The target, a bacterial transcriptional regulator of the BadM/Rrf2 family, poses a problem of mixed chemistry. The site is crowded with positive charge from arginines and lysines, which invites acidic side chains. Between those charges lie small, plain surfaces, an alanine and a serine among them, that offer little to grip except shape. Along one edge runs a strand and loop rich in threonine and glycine, where polar groups and exposed backbone want hydrogen-bonding partners. A binder has to answer all three at once.

The target sequence, which may be one domain of the protein: MAVNTQFSIAVHILAGLGYRCGGNVTSSTLAHSVNTSPSFVRRILAKLSKARLVHTTTGKTGACCLARDPANITLLEVYQAVDAPKAFAIHKYNAQKPCPVSCQIKSSLEGVLHKTQQSLENSLAKITLADVISDLKRK

The binder was a 72-residue minibinder, and its starting sequence was: SEEFERIMRRYDDLFDDFLLLSEDDKDEFLRLADRNQEAEEAYLNGGGSVEELRSIYNRMLALVEEAKRRAQ

Modelled complex:
């Protein structure tokens, strides 16, 4: 699978909404900022809206704004909102009998990768959109 | 191609009515949107077809048109 950038684009969109005080931003402006197609941005906005991270209005001129204070939006919520793929996947090739490693490795790796994924998600849960915006403003 | 360009413009317009969809239909709409992204990339790389894009669009349009009928 090619690199999935939905998470980073979602964070870009949300930071853009939170960076500008008091104003609504159009999907067109966000597409320009990300430098990608309008339909891709609208797809991500739909996912963010379903997750209640943004408010949008109908129509092509629809305005977007954050649904919650940036300090109350975690990057884990954004990761989940775009259904970002797991960091690692287990290979799907059939086991080669009678090799004991080939027959057993996927079960062992499932446990390892589950713990690793939990650590990644726990890390994202500690980072807020406000942290990202604060970092942008220091540059 | 002309048909590719036309389908993608009409596809973008479908998002205007996303909020009218039921929660279940929002899930299906977004599943189809993810599949459309993959199909678009395949087409632009020479490995896909406009027929797949048309099929996805028609399925998404059906969701939107049903939602519009319920909203009347």
């Amino acid at each position: 699978m090619a690199v999935n950038t939905q998470f980073s684009i979602a964070v870009h969109i949300l930071a853009g909404l939170g960076y500008r005080c008091g104003g609504n931003v159009t999907s067109s402006t966000l597409a320009h900022s990300v430098n990608t197609s309008p339909s891709f941005v609208r797809r991500i906005l739909a996912k963010l809206s379903k997750a209640r991270l943004v408010h949008t209005t109908t129509g092509k001129t629809g305005a977007c704004c954050l649904a919650r204070d940036p300090a109350n939006i975690t990057l884990l919520e954004v990761y989940q909102a775009v259904d970002a793929p797991k960091a690692f996947a287990i290979h799907k090739y059939n086991a080669q009998k009678p090799c004991p490693v080939s027959c057993q490795i996927k079960s062992s790796l499932e446990g390892v990768l589950h713990k690793t994924q939990q650590s990644l998600e726990n890390s994202l849960a500690k980072i807020t959109l406000a942290d990202v915006i604060s970092d942008l403003k220091r540059k | 191609s002309e048909e590719f360009e036309r389908i993608m413009r009409r596809y973008d317009d479908l998002f205007d009515d996303f909020l009218l969809l039921s929660e279940d239909d929002k899930d299906e709409f977004l599943r189809l949107a993810d599949r459309n992204q993959e199909a678009e990339e395949a087409y632009l790389n020479g490995g896909g077809s406009v027929e797949e894009l048309r099929s996805i669009y028609n399925r998404m349009l059906a969701l939107v048109e049903e939602a519009k009928r319920r909203a009347q």

Everything that follows, complexes and outcomes alike, was computed from predicted structures; nothing was measured at the bench.

In the starting model, two binder helices lay across the site. Helix 1 met target residues S39, R42, R43 and A46 and reached the loop at T58 to K60. Helix 2 ran along R43, K47 and K50. Each candidate below was built on the current lead and judged against it.

## Candidate 1: position 27

The first substitution was D to K at position 27, on the binder's helix 2. The aspartate formed a salt bridge with the target's K50.

The candidate was a poorer predicted binder, by a plain margin, so the starting design remained the current lead. The model gave the new lysine no dependable placement. The likely reason is charge: a favorable pairing of opposites was replaced by two positive side chains in the same neighborhood.

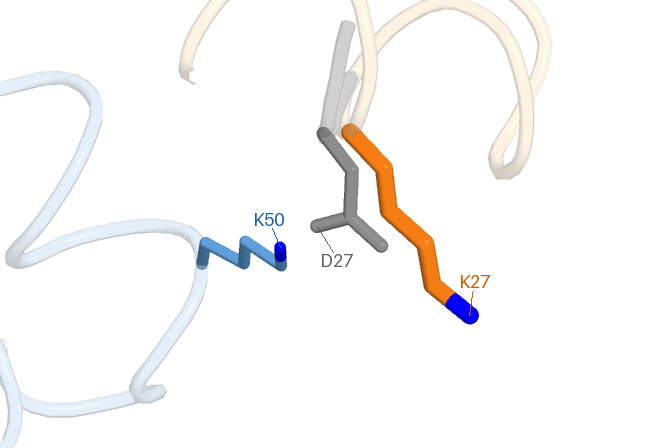
Substitution of D to K at position 27, with the old side chain in gray, the new one in orange and target residue K50 in blue. Only one of the repeated predictions is pictured each time, with dashes for its possible hydrogen bonds; the text counts only contacts that most of the models share.

## Candidate 2: position 18

Next came F to R at position 18, on helix 1. The phenylalanine rested against the target's A46, a small nonpolar contact.

The calculation strongly disfavored this one, and the lead did not change. The arginine's position could not be modelled reliably, so its new contacts are unknown. A charged side chain is probably a poor replacement for a nonpolar one against alanine, and this site already has positive charge in abundance.

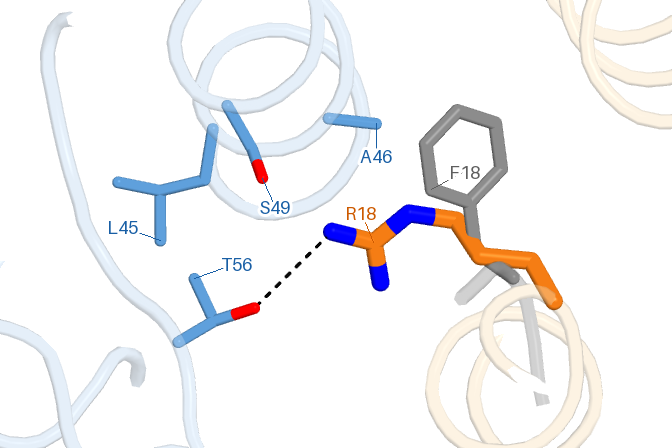
Substitution of F to R at position 18, shown with target residues L45, A46, S49 and T56.

## Candidate 3: positions 12, 13 and 30

Three substitutions came together: D to L at position 12, D to W at position 13 and L to W at position 30. D12 touched S39 and held R42 through both a salt bridge and a hydrogen bond from its own backbone. D13 formed a salt bridge with K60, and L30 lay against K47.

Predicted affinity was far lower, and the starting design was kept. None of the three new side chains could be placed with confidence. Two acidic residues had been removed from a positively charged site, which probably hurt, but the trial cannot divide the blame among the three.

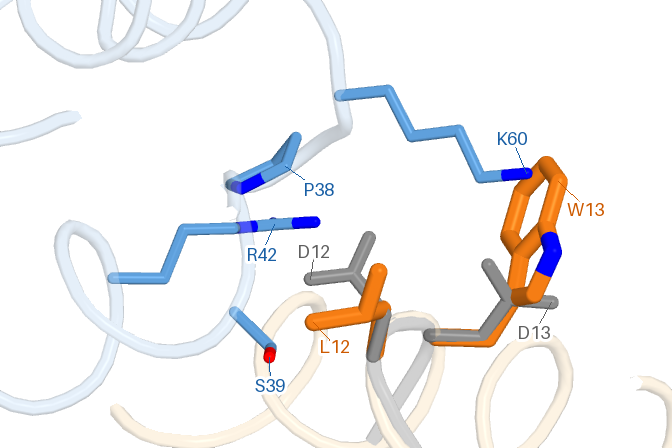
Substitutions of D to L at position 12 and D to W at position 13, laid onto the earlier design's pose, with target residues P38, S39, R42 and K60.

## Candidate 4: position 15

This was a single substitution, F to L at position 15 on helix 1. The phenylalanine touched three target residues: R42, R43 and A46.

A modest-looking change brought a large predicted loss, and the lead stayed where it was. The leucine's contacts were not resolved. Leucine is still nonpolar, so the loss more likely reflects the missing aromatic ring, whose flat face can suit both arginine and alanine.

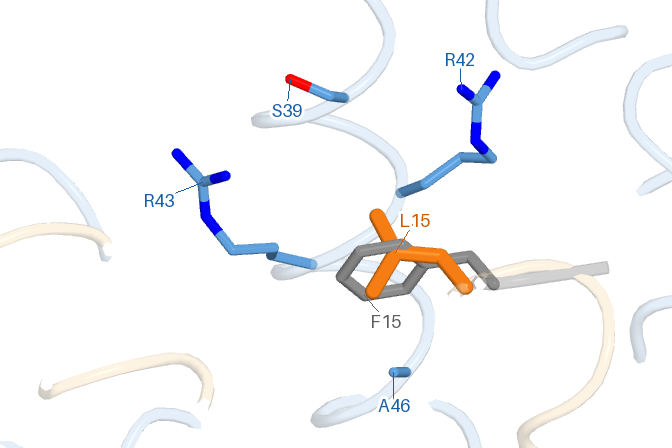
Substitution of F to L at position 15, with target residues S39, R42, R43 and A46.

## Candidate 5: positions 15, 33 and 34

Position 15 was changed again, now F to N, along with A to V at position 33 and D to H at position 34. F15 held the same three contacts as before. A33 sat against R43, and D34 formed salt bridges with both R43 and K47.

The candidate was predicted to bind much worse and was dropped. The model left all three new residues without a trustworthy position. The set removed an aromatic ring and an acidic partner for two basic residues, and either loss could plausibly matter. No single substitution can be held responsible.

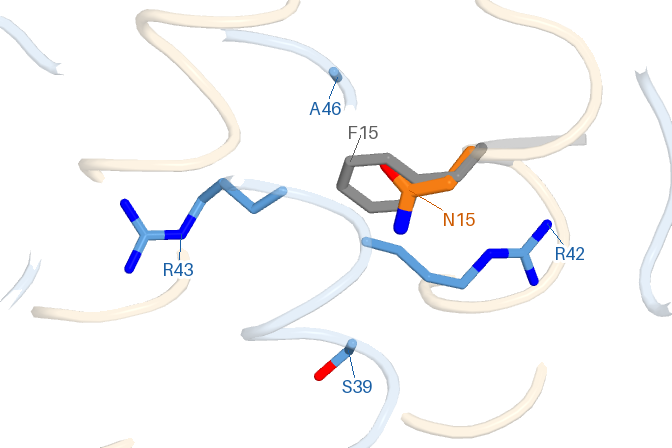
Substitution of F to N at position 15, laid onto the earlier design's pose, with target residues S39, R42, R43 and A46.

## Candidate 6: positions 18, 26 and 27

Here F became L at position 18, K became W at position 26 and D became Y at position 27. F18 covered A46. On helix 2, K26 lay along K50, while D27 paired with that same lysine through a salt bridge.

This was another heavy predicted loss, and the starting design was still the lead. The new contacts could not be read from the model. Losing the negative charge opposite K50 is a reasonable suspect, in keeping with the first candidate, though the other two changes may have contributed.

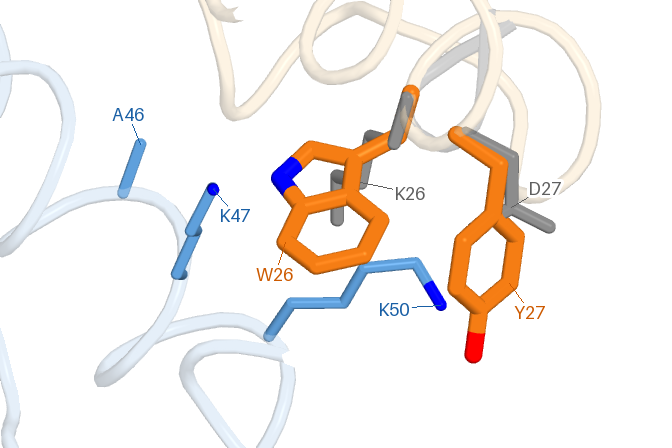
Substitutions of K to W at position 26 and D to Y at position 27, laid onto the earlier design's pose, with target residues A46, K47 and K50.

## Candidate 7: positions 19, 34 and 37

The substitutions were L to Q at position 19, D to N at position 34 and Q to L at position 37. L19 touched T58 in the loop, D34 bridged R43 and K47, and Q37 rested on R43.

The calculation disfavored the trio by a wide margin, so nothing was carried forward. Again, no new side chain had a settled position. Asparagine is close to aspartate in size but carries no charge, so weaker pairing with R43 and K47 is a likely part of the story, though not an isolated one.

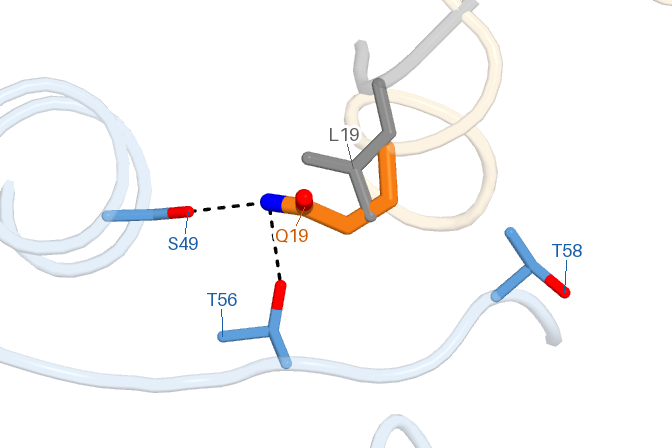
Substitution of L to Q at position 19, with target residues S49, T56 and T58.

## Candidate 8: position 12

A single substitution followed: D to S at position 12. The aspartate touched S39 and held R42 twice, by a salt bridge and by a backbone hydrogen bond.

The result was a large predicted gain, and this candidate became the current lead. S12 still touched S39 and kept its backbone hydrogen bond to R42; only the salt bridge was gone. A small polar side chain may simply suit this close contact better, but the listed contacts do not show why giving up a salt bridge should help so much.

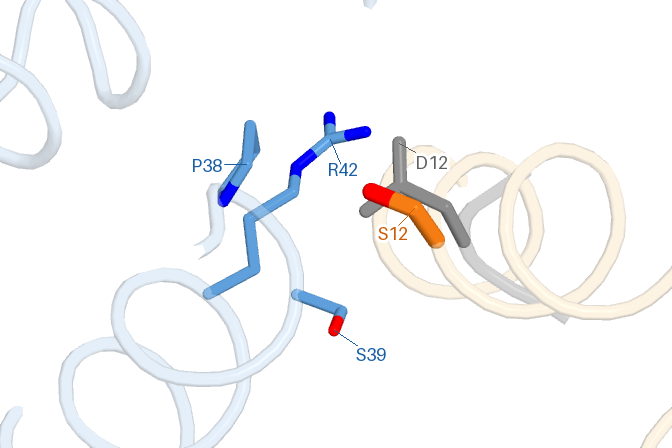
Substitution of D to S at position 12, with target residues P38, S39 and R42.

## Candidate 9: positions 15 and 37

With S12 in place, F was changed to V at position 15 and Q to H at position 37. F15 still touched R42, R43 and A46. In the new lead, Q37 contacted F40 as well as R43 and formed a hydrogen bond to R43.

Predicted affinity fell sharply, and the S12 design remained the lead. Neither replacement could be positioned with confidence. Valine is smaller than phenylalanine and has no ring, which probably left the R42, R43 and A46 surface poorly covered; the histidine's share is unknown.

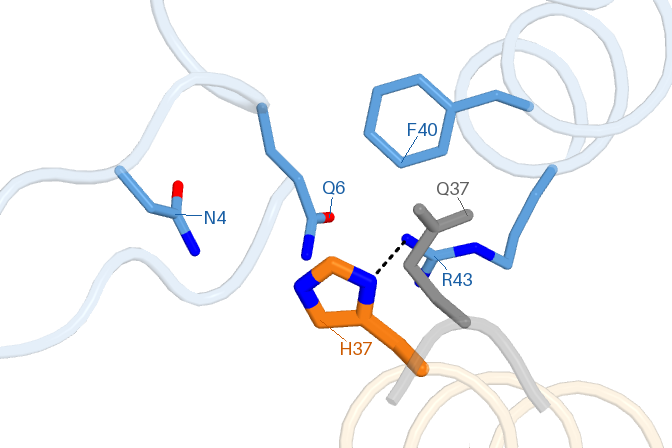
Substitution of Q to H at position 37, with target residues N4, Q6, F40 and R43.

## Candidate 10: positions 13, 15 and 37

This candidate combined D to E at position 13, F to L at position 15 and Q to F at position 37. In the current lead, D13 made only slight contact with R42. F15 kept its three-residue contact, and Q37 touched F40 and R43, with a hydrogen bond to the latter.

It was a much poorer predicted binder, and the lead held. The model offered no reliable new contacts. Position 15 had already failed with leucine alone, so the lost ring is a natural suspect. Adding an aromatic residue at position 37 did not rescue the design.

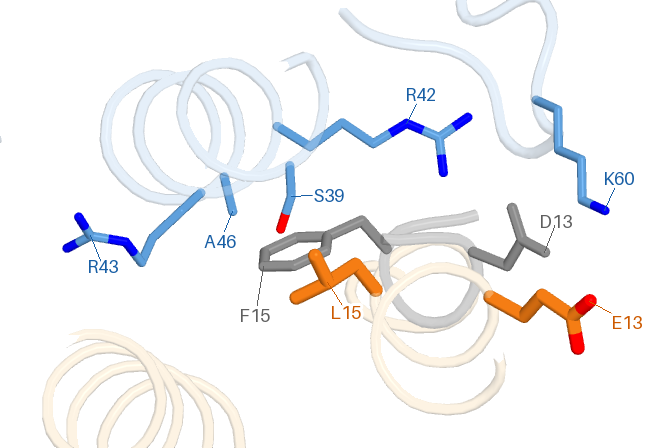
Substitutions of D to E at position 13 and F to L at position 15, with target residues S39, R42, R43, A46 and K60.

## Candidate 11: positions 11 and 33

Two small changes were paired: Y to F at position 11, removing a hydroxyl, and A to S at position 33, adding one. Y11 touched S39, and A33 touched R43.

Small as they were, the pair was predicted to bind far worse, and the lead was unchanged. This time the new residues were placed: F11 still touched S39, and S33 still touched R43. The contacts therefore do not explain the loss, and the trial cannot say which hydroxyl change mattered more.

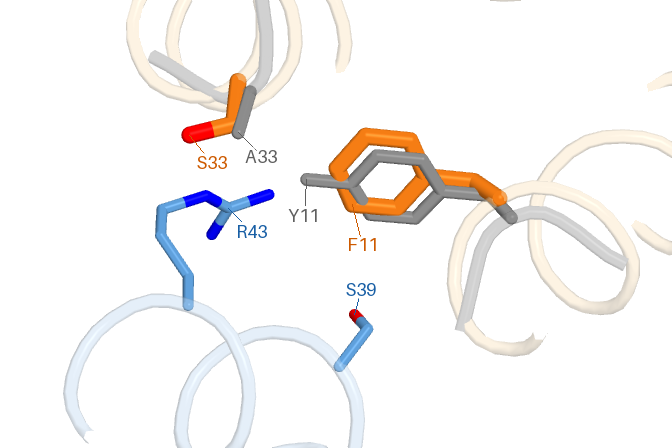
Substitutions of Y to F at position 11 and A to S at position 33, with target residues S39 and R43.

## Candidate 12: positions 15 and 37

Now F became M at position 15 and Q became N at position 37. The phenylalanine lay over R42, R43 and A46; the glutamine met F40 and hydrogen-bonded to R43.

A severe predicted loss followed, and neither change was kept. Both new side chains lacked a firm modelled position. Methionine is long and nonpolar but not aromatic, so its failure fits the idea that position 15 needs a ring. The shorter asparagine may also have cost something.

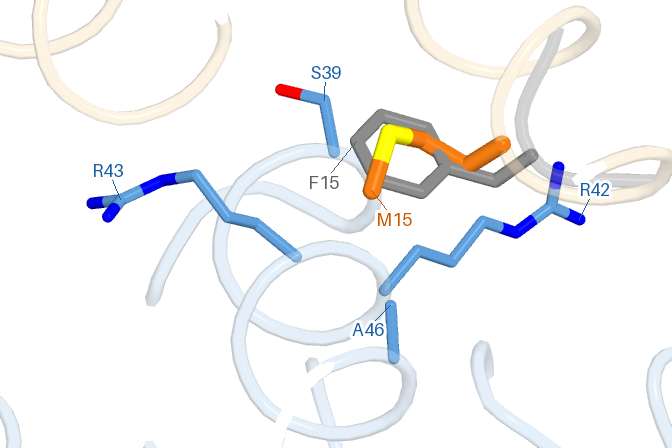
Substitution of F to M at position 15, with target residues S39, R42, R43 and A46.

## Candidate 13: positions 12 and 15

Methionine was tried again at position 15, this time with S to I at position 12. S12 touched S39 and held R42 through its backbone, while F15 made its usual contacts with R42, R43 and A46.

The calculation strongly disfavored the pair, leaving S12 and F15 in the lead. No new contacts could be assigned. Isoleucine is bulkier than serine and has no polar group, which may suit the surface around S39 badly, but the change at position 15 clouds the reading.

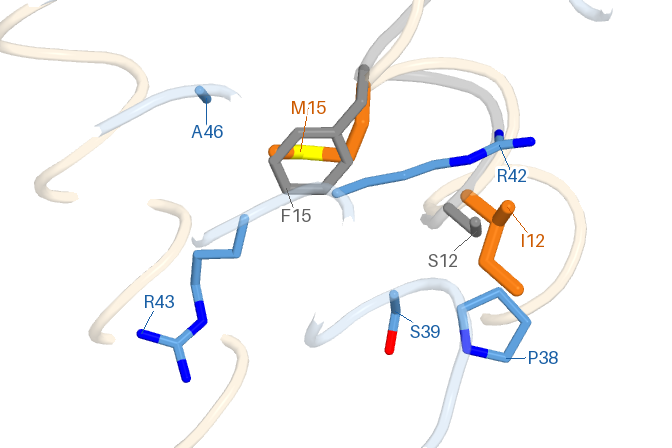
Substitutions of S to I at position 12 and F to M at position 15, with target residues P38, S39, R42, R43 and A46.

## Candidate 14: positions 19 and 44

The next pair was L to N at position 19 and L to K at position 44. L19 only grazed S49, T56 and T58, and L44 had no steady contact with the target.

Predicted binding improved plainly, and both substitutions entered the current lead. The side chain of N19 formed hydrogen bonds to T56, one of them to its backbone. K44 still touched nothing steadily. A polar side chain probably suits this threonine-rich edge better than leucine, although a contribution from K44 cannot be excluded.

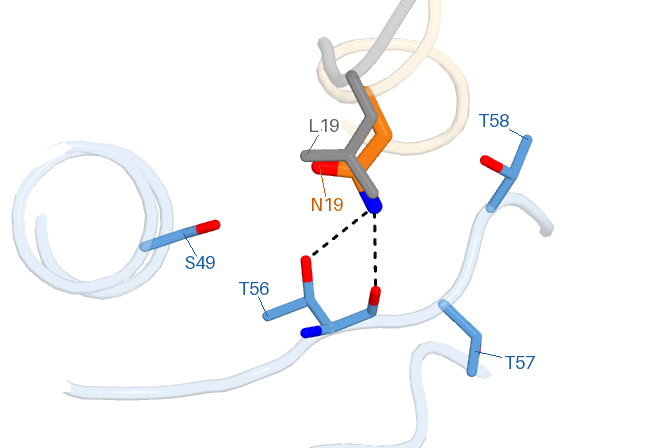
Substitution of L to N at position 19, with target residues S49, T56, T57 and T58.

## Candidate 15: positions 15 and 18

Both helix 1 phenylalanines were trimmed: F to L at position 15 and F to V at position 18. F15 covered R42, R43 and A46, and F18 covered A46.

The cost was a large predicted loss, and the lead kept both rings. L15 still touched R42 and R43 but no longer A46, while V18 kept its contact with A46. Elsewhere, D16 lost its contact and backbone hydrogen bond with G59. N19 gave up its bond to the T56 backbone and gained one to S49, and S12 gained one to R42. Smaller, non-aromatic side chains probably covered the surface less well.

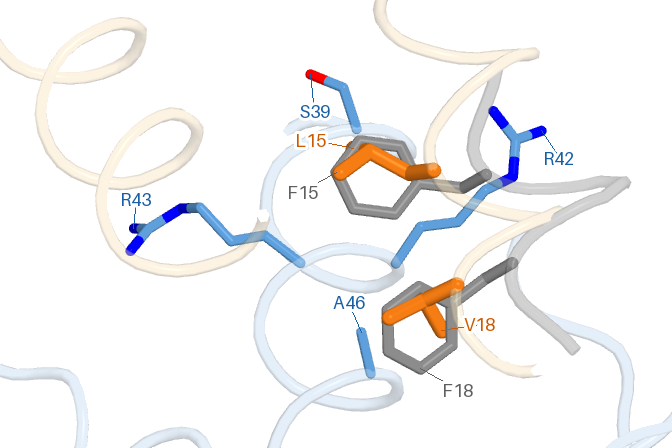
Substitutions of F to L at position 15 and F to V at position 18, with target residues S39, R42, R43 and A46.

## Candidate 16: positions 20 and 30

Here the side chains grew: L to Y at position 20 and L to F at position 30. L20 made slight contact with T58, and L30 rested on K47.

The enlarged pair was predicted to bind much worse and was set aside. Neither aromatic residue had a dependable placement. Excess bulk is one plausible cause, and tryptophan at position 30 had also failed in company, but the two positions were not separated.

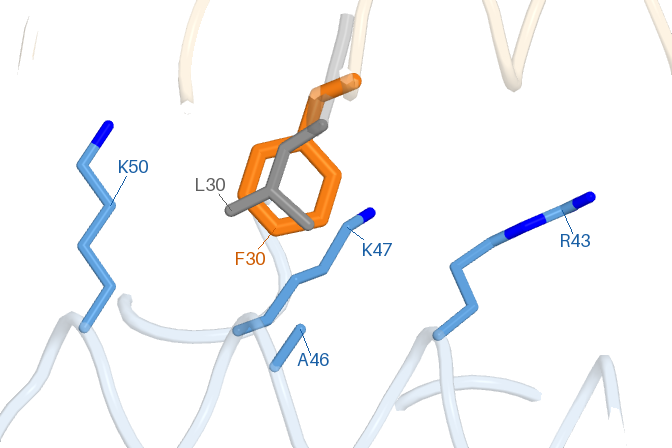
Substitution of L to F at position 30, with target residues R43, A46, K47 and K50.

## Candidate 17: positions 16, 17 and 34

Three acidic residues were changed: D to V at position 16, D to H at position 17 and D to E at position 34. D16 formed a salt bridge with R42 and both touched and backbone-bonded to G59. D17 brushed T58, and D34 bridged R43 and K47.

Predicted affinity dropped by a large margin, and the lead was retained. V16 still touched G59 but lost its other links, and H17 and E34 had no steady contact. New links from S12 and D13 to R42 did not compensate. Losing acidic pairings with basic residues is the likeliest reason, with the shares unknown.

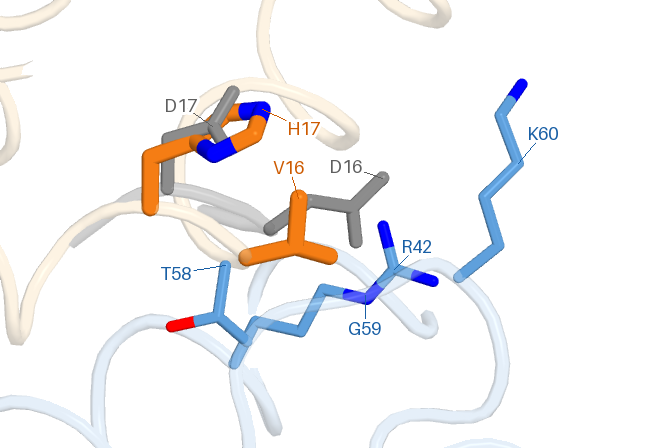
Substitutions of D to V at position 16 and D to H at position 17, with target residues R42, T58, G59 and K60.

## Candidate 18: positions 16, 22 and 30

The substitutions were D to E at position 16, S to T at position 22 and L to I at position 30. D16 had its salt bridge with R42 and its backbone hydrogen bond with G59. S22 had no steady contact, and L30 touched K47.

The trio was favored by the calculation, with a plain predicted gain, and all three joined the current lead. E16 kept the G59 bond and reached K60 while losing the R42 salt bridge. I30 now touched A46, K47 and K50, and T22 remained without steady contact. The unchanged E23 gained a salt bridge with K50. Broader contact and a new charge pair may explain the gain, but no one substitution earns the credit.

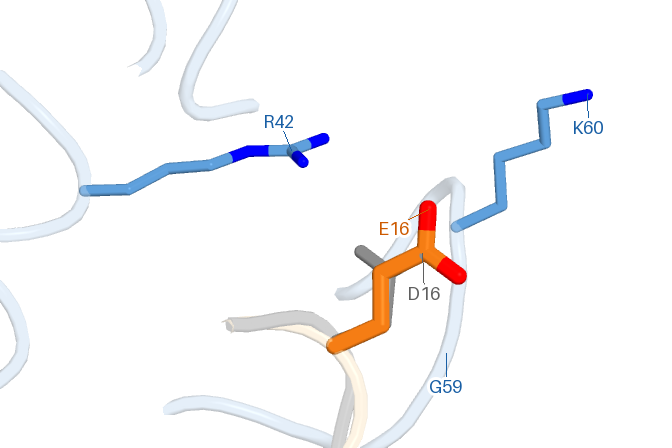
Substitution of D to E at position 16, with target residues R42, G59 and K60.

## Candidate 19: positions 13, 15 and 23

This set was D to N at position 13, F to L at position 15 and E to Q at position 23. D13 barely met R42, F15 covered R42, R43 and A46, and E23 held K50 by a salt bridge.

It proved a far poorer predicted binder, and the lead was not replaced. N13 still only grazed R42. L15 touched S39 and R42 but lost R43 and A46, and Q23 kept just a faint contact with K50. E16 gained contact with R42, while K26 lost its contact with K50. A missing ring and a missing charge both fit the loss.

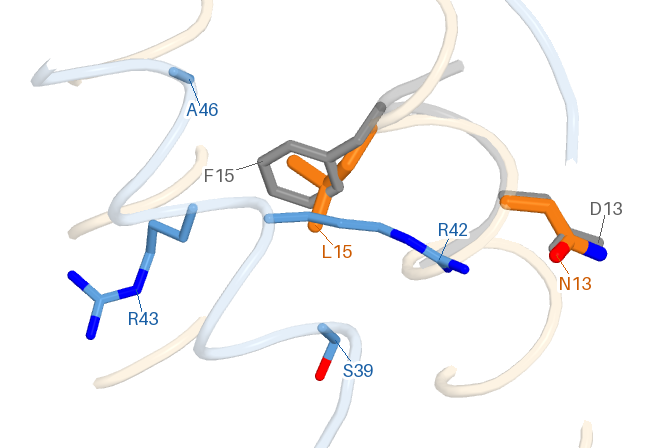
Substitutions of D to N at position 13 and F to L at position 15, with target residues S39, R42, R43 and A46.

## Where the design ended

The best design overall was candidate 18, a much better predicted binder than the starting design. Its sequence was: SEEFERIMRRYSDLFEDFNLLTEDDKDEFIRLADRNQEAEEAYKNGGGSVEELRSIYNRMLALVEEAKRRAQ

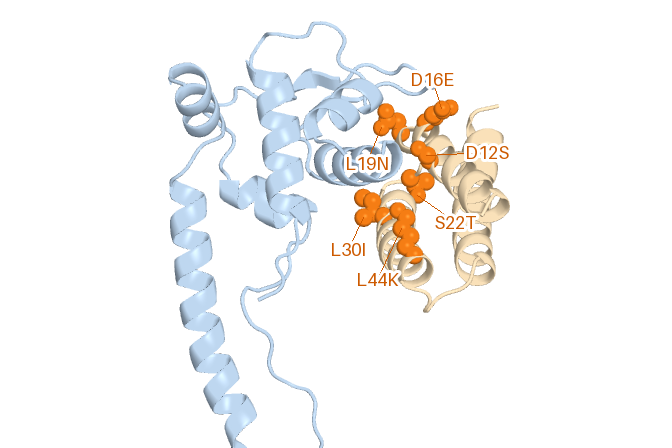
The whole final complex, with the target in pale blue, the binder in pale orange and the side chains that differ from the start as orange spheres.

## What this target wants from a binder

The predictions favor an aromatic anchor at binder position 15, against the target's R42, R43 and A46. Leucine failed there alone, and asparagine, valine and methionine failed in combinations, so shrinking or opening that ring is best avoided. Position 18, against A46, favored phenylalanine over arginine in a clean comparison; leucine and valine also fared badly, but only alongside other changes.

At position 12, beside S39 and R42, the predictions favor small, polar serine over aspartate, even at the cost of a salt bridge. Bulky nonpolar residues looked unpromising there, though never tested alone. Y11 is worth keeping, with the caution that its one substitution was paired with another.

Helix 2 should present negative charge to the target's lysines and arginines. D27 opposite K50 has the clearest support, since lysine there was worse by itself. D34, facing R43 and K47, and E23, facing K50, fit the same pattern, but their evidence comes from combined changes. Even glutamate did not succeed at position 34 in its one mixed trial, so charge alone may not be enough.

Along the threonine and glycine edge, asparagine at position 19 and glutamate at position 16 both arrived in favored combinations, making hydrogen bonds to T56 and G59 respectively. Position 30 appears to want a mid-sized nonpolar residue such as isoleucine, not a large aromatic one, and glutamine at position 37 was never improved upon. For this target, then, the predictions favor a ring over the arginines and alanine, acids facing the basic residues, and small or polar side chains near the serine and threonines.